# A nanobody against a GrpB family protein

A tyrosine, lying in a loop just past the end of a helix, is the only aromatic residue in this site on a GrpB family protein from Ktedonobacterales. Around it, helices, loops and a strand form a largely nonpolar surface.

Target sequence: MITIVPYDTDWPEQFMLVARPLRAALGDLALRIDHIGSTSVPDLAAKDIIDVQITVADFACTPQLVTLLGTLGYTQAPGIVSDHVPPLYEGPATDWEKRYFRQPADLRPMHLHVRA

Starting nanobody: QVQLVESGGGLVQPGGSLRLSCAASGFPFEFFSMNWYRQVPGQGLEWVTSISYDGTLSYADSVKGRFTVSRDNPKSTVSLQMNSLKPEDTGVYYCMATFGVFPSVKHWGQGTQVTVSS

Predicted complex (target, then binder):
């Protein structure tokens, strides 16, 4: 069970430990790899979960992502293909598309989001 | 695609030496621990040696002092220098890569035959 804890000053280093293998596996497919969510905000109490965002050019690379992330044990969560679109948003709904990957059981708690 | 390809096996006399090589591709090699296993005729797989992603070495008691494992991250290779070979070292040697603590990820090579015989 994961509870809210005080900000942990090790969270930035823990993100980097996760991000380096991801960059090595994905190479140029990953335009950016960013620490997001509550653990990325200094001094903010949060659940001890590292949220990672990978930015890609478009989702045509999803089969490559599945293969390359699979070399590190990540698996795609097949039912998660978008964030919730706010009711008043006036842009295209495709702005909210994402892919979501689960980490292998022996890595620390994290969420892996892929957006274009 | 993930590939691990062993080479360097062969027939050698007792007391001789061989150097095995394992060429890796298709995964981020530098973050993986590399392992050598062997299958001795009539027995299951036996762990021989490991070199962790951070360079830490470990050896089975039966090979300590005779075998040396090393890795070359820029070339994505791991090597096994086998000296003072004995007939009981005969077997198929497999390279294996691991990621995670269990580990969650294992990648296996196809094996190379080592035969130590007069």
């Amino acid at each position: 069970m994961i509870t809210i804890v005080p900000y942990d000053t090790d969270w930035p280093e823990q993100f980097m430990l996760v991000a380096r293998p991801l960059r090595a596996a994905l190479g140029d497919l990953a335009l950016r790899i960013d620490h997001i969510g509550s653990t990325s905000v200094p001094d903010l109490a949060a659940k001890d979960i590292i949220d990672v965002q990978i930015t890609v050019a478009d989702f045509a690379c999803t089969p490559q992502l599945v293969t390359l992330l699979g070399t590190l044990g990540y698996t795609q969560a097949p039912g998660i293909v978008s964030d919730h679109v706010p009711p008043l948003y006036e842009g295209p709904a495709t702005d909210w598309e994402k892919r979501y990957f689960r980490q292998p059981a022996d890595l620390r708690p994290m969420h892996l989001h892929v957006r274009a | 695609q993930v590939q691990l390809v062993e080479s360097g096996g062969g027939l050698v006399q007792p007391g001789g030496s061989l150097r095995l090589s394992c060429a890796a591709s298709g995964f981020p090699f530098e973050f993986f621990s590399m392992n050598w296993y062997r299958q001795v005729p009539g027995q299951g797989l036996e762990w021989v040696t490991s070199i962790s992603y951070d360079g830490t070495l470990s050896y089975a008691d039966s090979v300590k002092g005779r075998f040396t494992v090393s890795r070359d991250n820029p070339k994505s290779t791991v090597s096994l220098q086998m000296n003072s070979l004995k007939p009981e070292d005969t077997g198929v040697y497999y390279c294996m890569a691991t990621f995670g603590v269990f580990p969650s990820v294992k990648h296996w090579g196809q094996g190379t035959q080592v035969t130590v015989s007069s």

All structures and binding changes here came from a computational model, not from experiment. Residues are numbered sequentially along each chain, without an antibody numbering scheme. Each candidate was made from the best design so far, the working design, and compared with it.

## The binder's CDR1 and CDR3 loops

The starting nanobody could not be placed reliably on the target, so its residues had no known contacts. The first candidate, F32Y, added a hydroxyl to a CDR1 ring. It scored below the start, and its position remained uncertain.

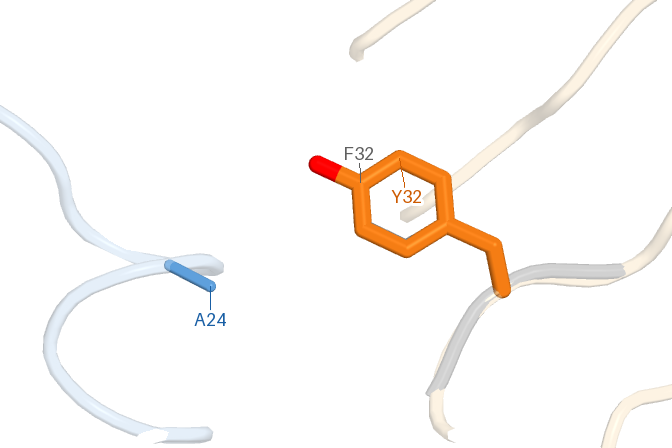
F32Y near target Ala24, with the old side chain gray, the new one orange and target residues blue. These views use one predicted model apiece and draw its polar contacts as dashes; the description keeps to bonds found in a majority of the models.

F102I+S104K put a branched side chain and a positive charge into CDR3. The pair gave a predicted loss, again without a dependable pose.

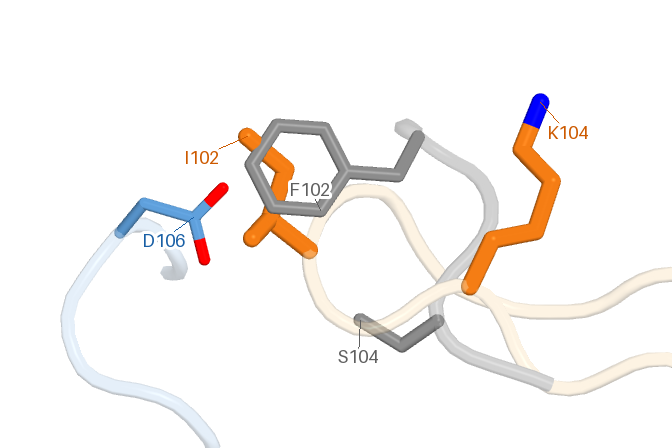
F102I+S104K near target Asp106.

H107R exchanged a CDR3 imidazole for a longer, charged group. This candidate was predicted to bind more weakly, and no trustworthy contacts emerged to explain why.

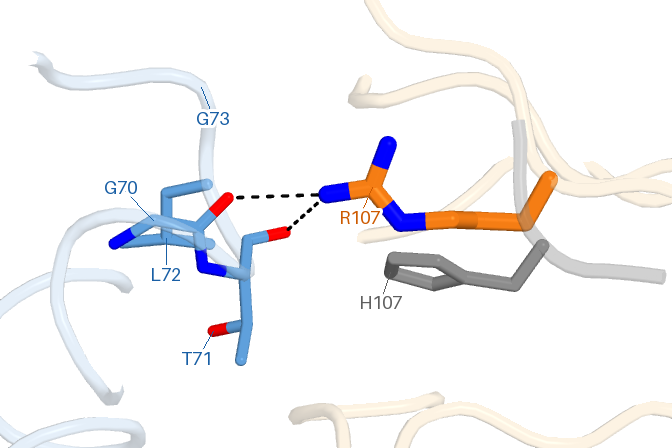
H107R beside target Gly70, Thr71, Leu72 and Gly73.

S104G+V105Y removed one CDR3 side chain and enlarged its neighbor. It scored below the start and did not settle on the target.

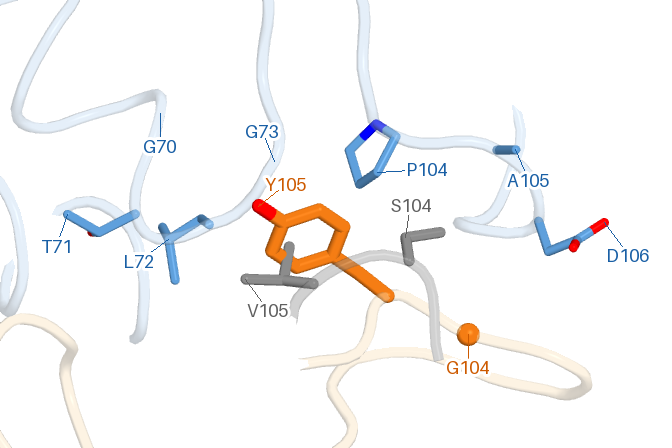
S104G+V105Y with target Gly70 to Gly73 and Pro104 to Asp106.

F31I traded a CDR1 ring for an aliphatic branch. It was expected to reduce affinity, and placement stayed unresolved.

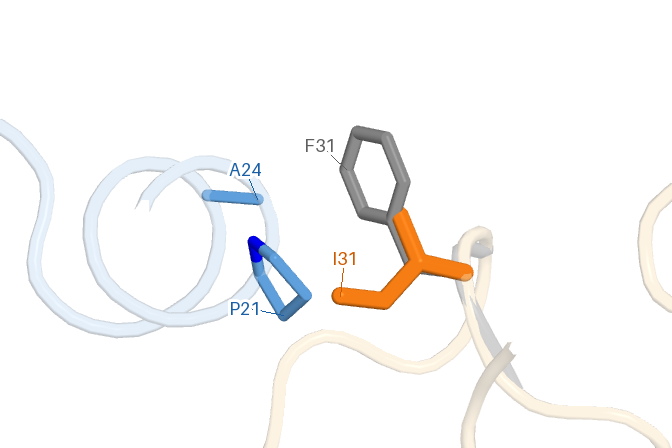
F31I near target Pro21 and Ala24.

F32V+F99L removed a ring from each loop. The result was a predicted loss, with no reliable structure in which to separate the replacements.

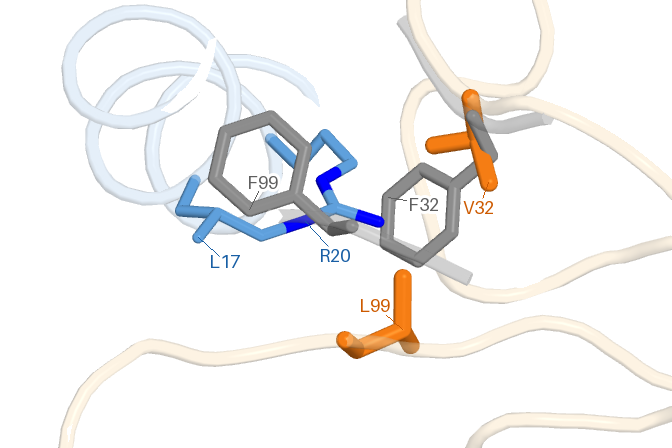
F32V+F99L with target Leu17 and Arg20.

T98Q replaced a short, branched residue at the base of CDR3 with a longer amide. It brought a predicted gain and became the working design, which now had a credible pose. Gln98 itself made no lasting contact with the target. It may have helped shape the loop, but the contacts do not explain the result.

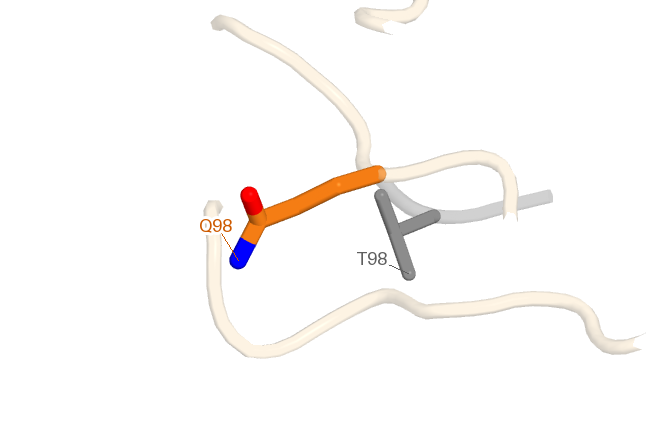
T98Q, with no target residue close enough to draw.

## The pocket beside target Tyr74

F102V shortened the binder's Phe102, which lay against target Tyr74, Gln103, Pro104, Asp106 and Met110. The predicted loss was large, and the pose became unreliable. Valine probably could not span the space filled by the ring.

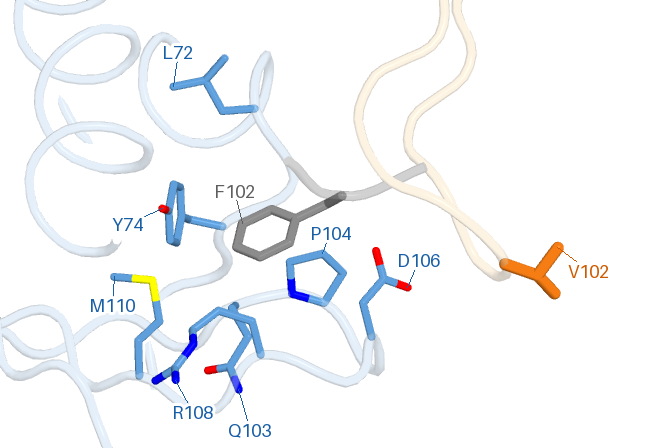
F102V laid onto the earlier pose, near target Tyr74, Gln103, Pro104 and Met110.

F102L put a larger aliphatic group in place of the same ring. It scored far below the working design and also lacked a convincing pose. Hydrophobicity alone was apparently insufficient: a broad, flat face seems to suit the neighboring tyrosine and proline.

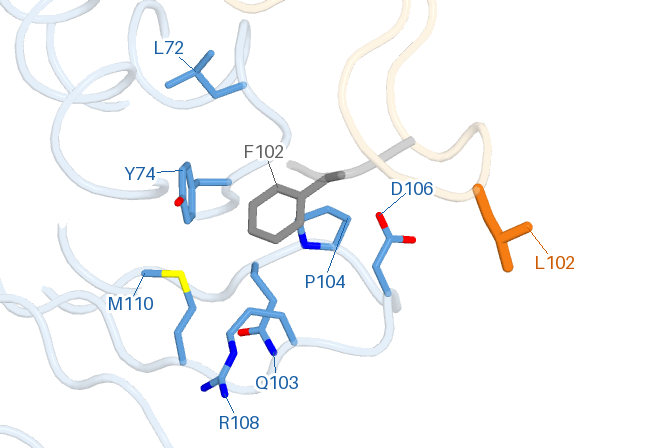
F102L laid onto the earlier pose, among target Tyr74, Gln103, Pro104 and Met110.

P103N+S104T changed the next binder residues. Pro103 had grazed target Asp106, and Ser104 had hydrogen-bonded to it. The candidate was predicted to bind much more weakly and could no longer be placed with confidence. Losing proline's rigidity or adding a branch at 104 could have disturbed the loop, but neither replacement was tested alone.

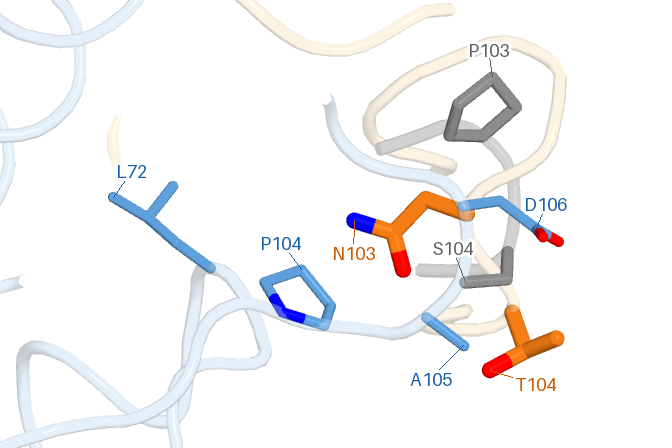
P103N+S104T near target Leu72, Pro104, Ala105 and Asp106.

## The helix around target Pro21 and the interface margins

G100F added a ring where the binder's Gly100 had made no persistent target contact. It was predicted to bind more tightly and was carried forward. Phe100 rested against target Leu17, probably covering nonpolar helix surface that glycine had left open.

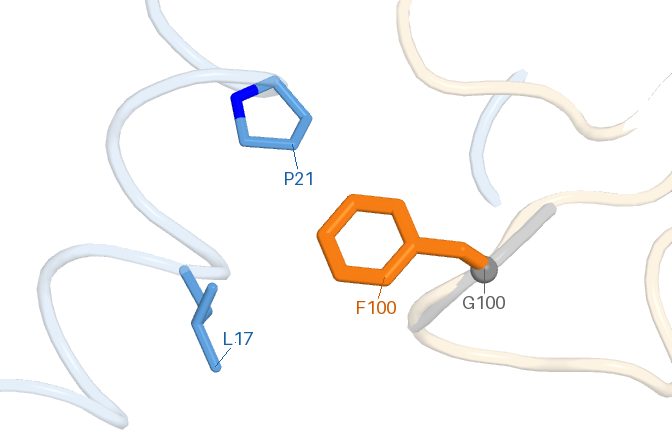
G100F beside target Leu17 and Pro21.

T56I altered a CDR2 threonine that did not engage the target. Predicted binding was essentially unchanged, and the replacement was set aside. Isoleucine likewise found no partner, so its added hydrophobicity presumably went unused.

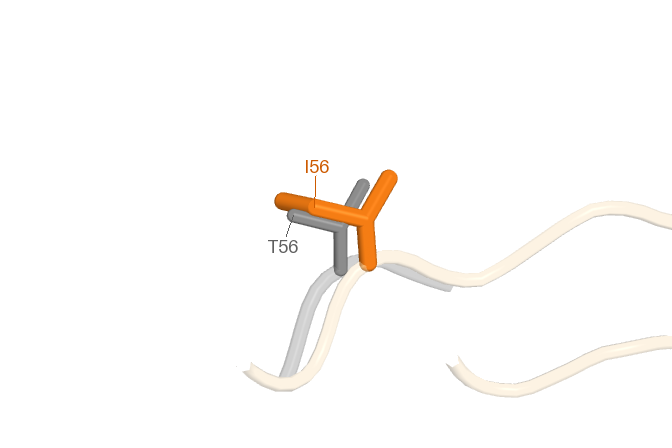
T56I, with no target residue near enough to show.

G26S gave a side chain to the binder's Gly26, which brushed target Thr71. It scored about level with the working design and was not kept. Serine made the same marginal contact.

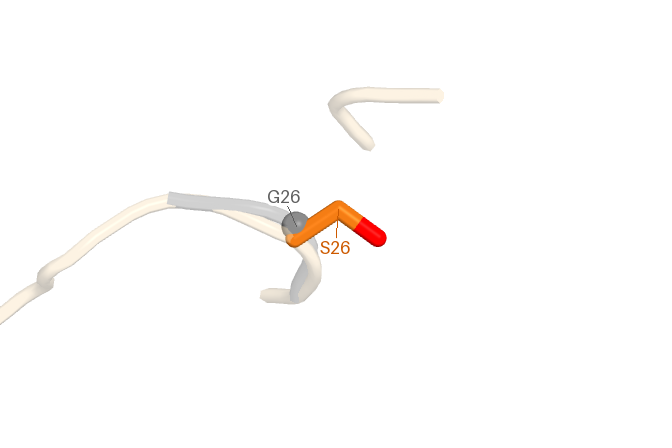
G26S, with no target residue within drawing range.

T56I+V101L combined the CDR2 replacement, still at a noncontacting position, with a change to Val101, which only skimmed target Leu17, Val18 and Pro21. The pair was expected to enhance affinity, and both entered the working design. Ile56 remained unengaged, whereas Leu101 packed against target Val18 and Met110. Since T56I alone had been neutral, the likely cause was leucine's longer reach into the nonpolar patch between helix and strand.

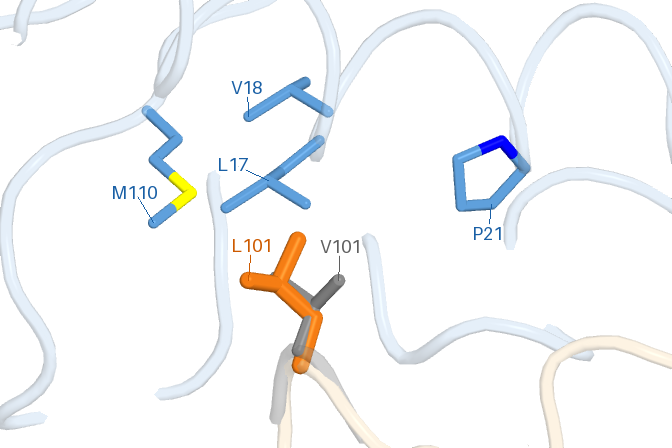
V101L among target Leu17, Val18, Pro21 and Met110.

G26V+F31P changed the binder's Gly26, at the edge of target Thr71, and Phe31, which covered target Arg20, Pro21 and Ala24. A large predicted loss followed. Val26 just reached target Leu68, and Pro31 retained only Pro21. Reduced coverage of the helix is a plausible cause, consistent with the earlier F31I result, although either replacement could also have strained the CDR1 backbone.

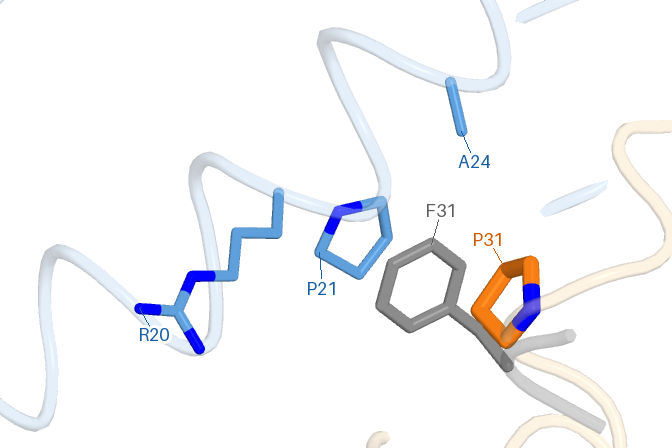
F31P against target Arg20, Pro21 and Ala24.

D54E lengthened an acidic CDR2 residue that had no regular target partner. It made no appreciable predicted difference and was not retained. Glutamate kept the charge and also stayed out of the interface.

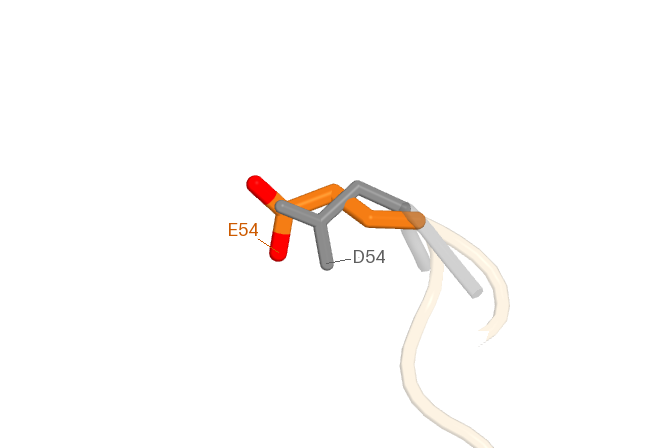
D54E, with no target residue close enough to appear.

## Target Thr71 and the loop around target Pro104

G26Q+F102Y paired another replacement of the glycine bordering target Thr71 with a hydroxyl on Phe102, by then nestled among target Tyr74, Gln103, Pro104, Leu107 and Met110. This candidate scored below the working design. Gln26 hardly met Thr71, though the binder's Phe27 now leaned on it. Tyr102 formed a hydrogen bond to target Tyr74 and kept its other partners except Met110. The bond may not have repaid the cost of burying a hydroxyl and losing the methionine contact, but a contribution from Gln26 cannot be excluded.

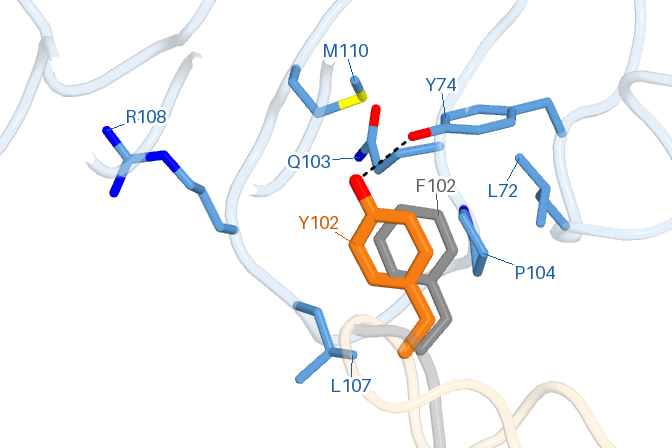
F102Y with target Tyr74, Gln103, Pro104, Leu107 and Met110.

G26S was tried again on the current working design, where Gly26 still grazed target Thr71. Predicted affinity stayed about the same, and glycine was retained. Serine's contact remained faint, and the binder's Phe27 again packed against Thr71, apparently to little net effect.

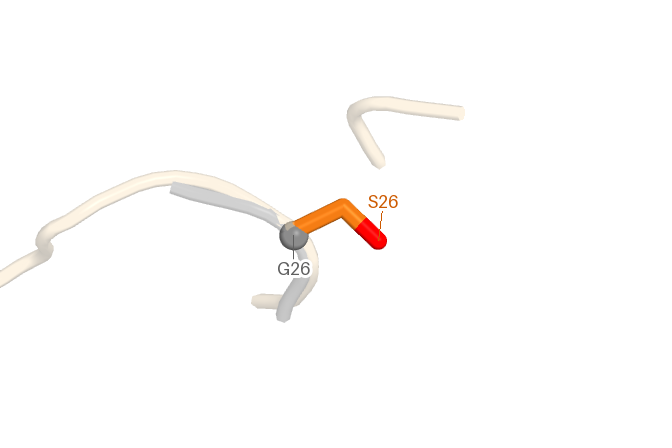
G26S in the later working design, with no target residue drawn.

S104Y enlarged the binder's Ser104, now in light contact with target Pro104. It was expected to reduce affinity and was dropped. Tyr104 lay against target Pro104 and Leu107, so the added contacts do not account for the loss. A bulky ring may have disturbed the loop carrying Phe102.

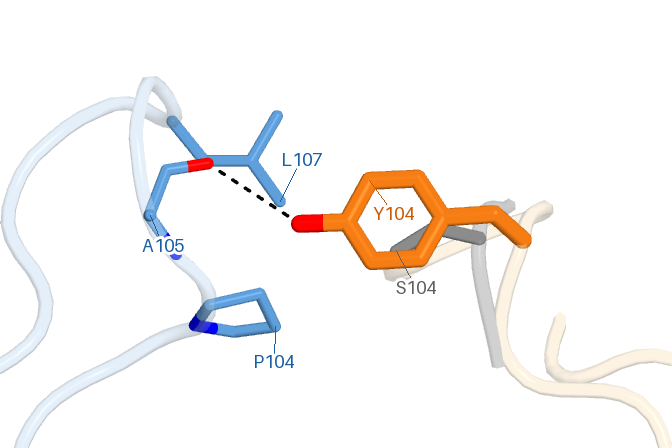
S104Y beside target Pro104, Ala105 and Leu107.

## The assembled interface

The best design carried T56I+T98Q+G100F+V101L. It scored far above the start, and its predicted interface was of moderate confidence.

Final nanobody: QVQLVESGGGLVQPGGSLRLSCAASGFPFEFFSMNWYRQVPGQGLEWVTSISYDGILSYADSVKGRFTVSRDNPKSTVSLQMNSLKPEDTGVYYCMAQFFLFPSVKHWGQGTQVTVSS

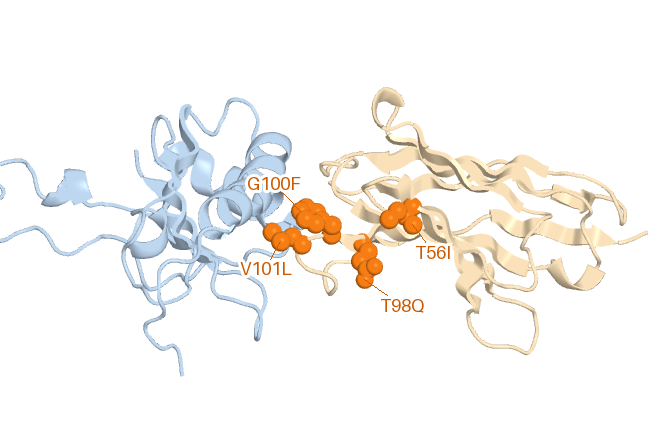
The final complex, with the target pale blue, the binder pale orange and side chains that differ from the start as orange spheres.

The predictions favored a run of hydrophobic CDR3 side chains. The binder's Phe99 lay on target Pro21 and Leu72, Phe100 covered Leu17 and Pro21, and Leu101 bridged Val18 and Met110. Phe102 filled the pocket beside target Tyr74, where an unsubstituted aromatic ring fared best. Glutamine was preferred to threonine at binder position 98, apparently for an indirect reason.

CDR1 extended the nonpolar cover, with Phe31 on target Arg20, Pro21 and Ala24, Pro28 on Ala24, Ala25 and Leu72, and Phe32 on Leu72. The binder's Val105 also met target Leu72, while Val2 and His107 packed against target Thr71, the histidine hydrogen-bonding to its backbone.

The predictions argued against aliphatic replacements at binder position 102 and a bulky ring at 104. Less certainly, because the candidates were poorly placed or carried paired replacements, they discouraged changing Phe31, Phe32, Phe99, Pro103 or His107. The single replacements tried at 26, 54 and 56 offered little. Overall, the model favored nonpolar side chains large enough to cover the helix, together with a flat ring seated beside the target's tyrosine.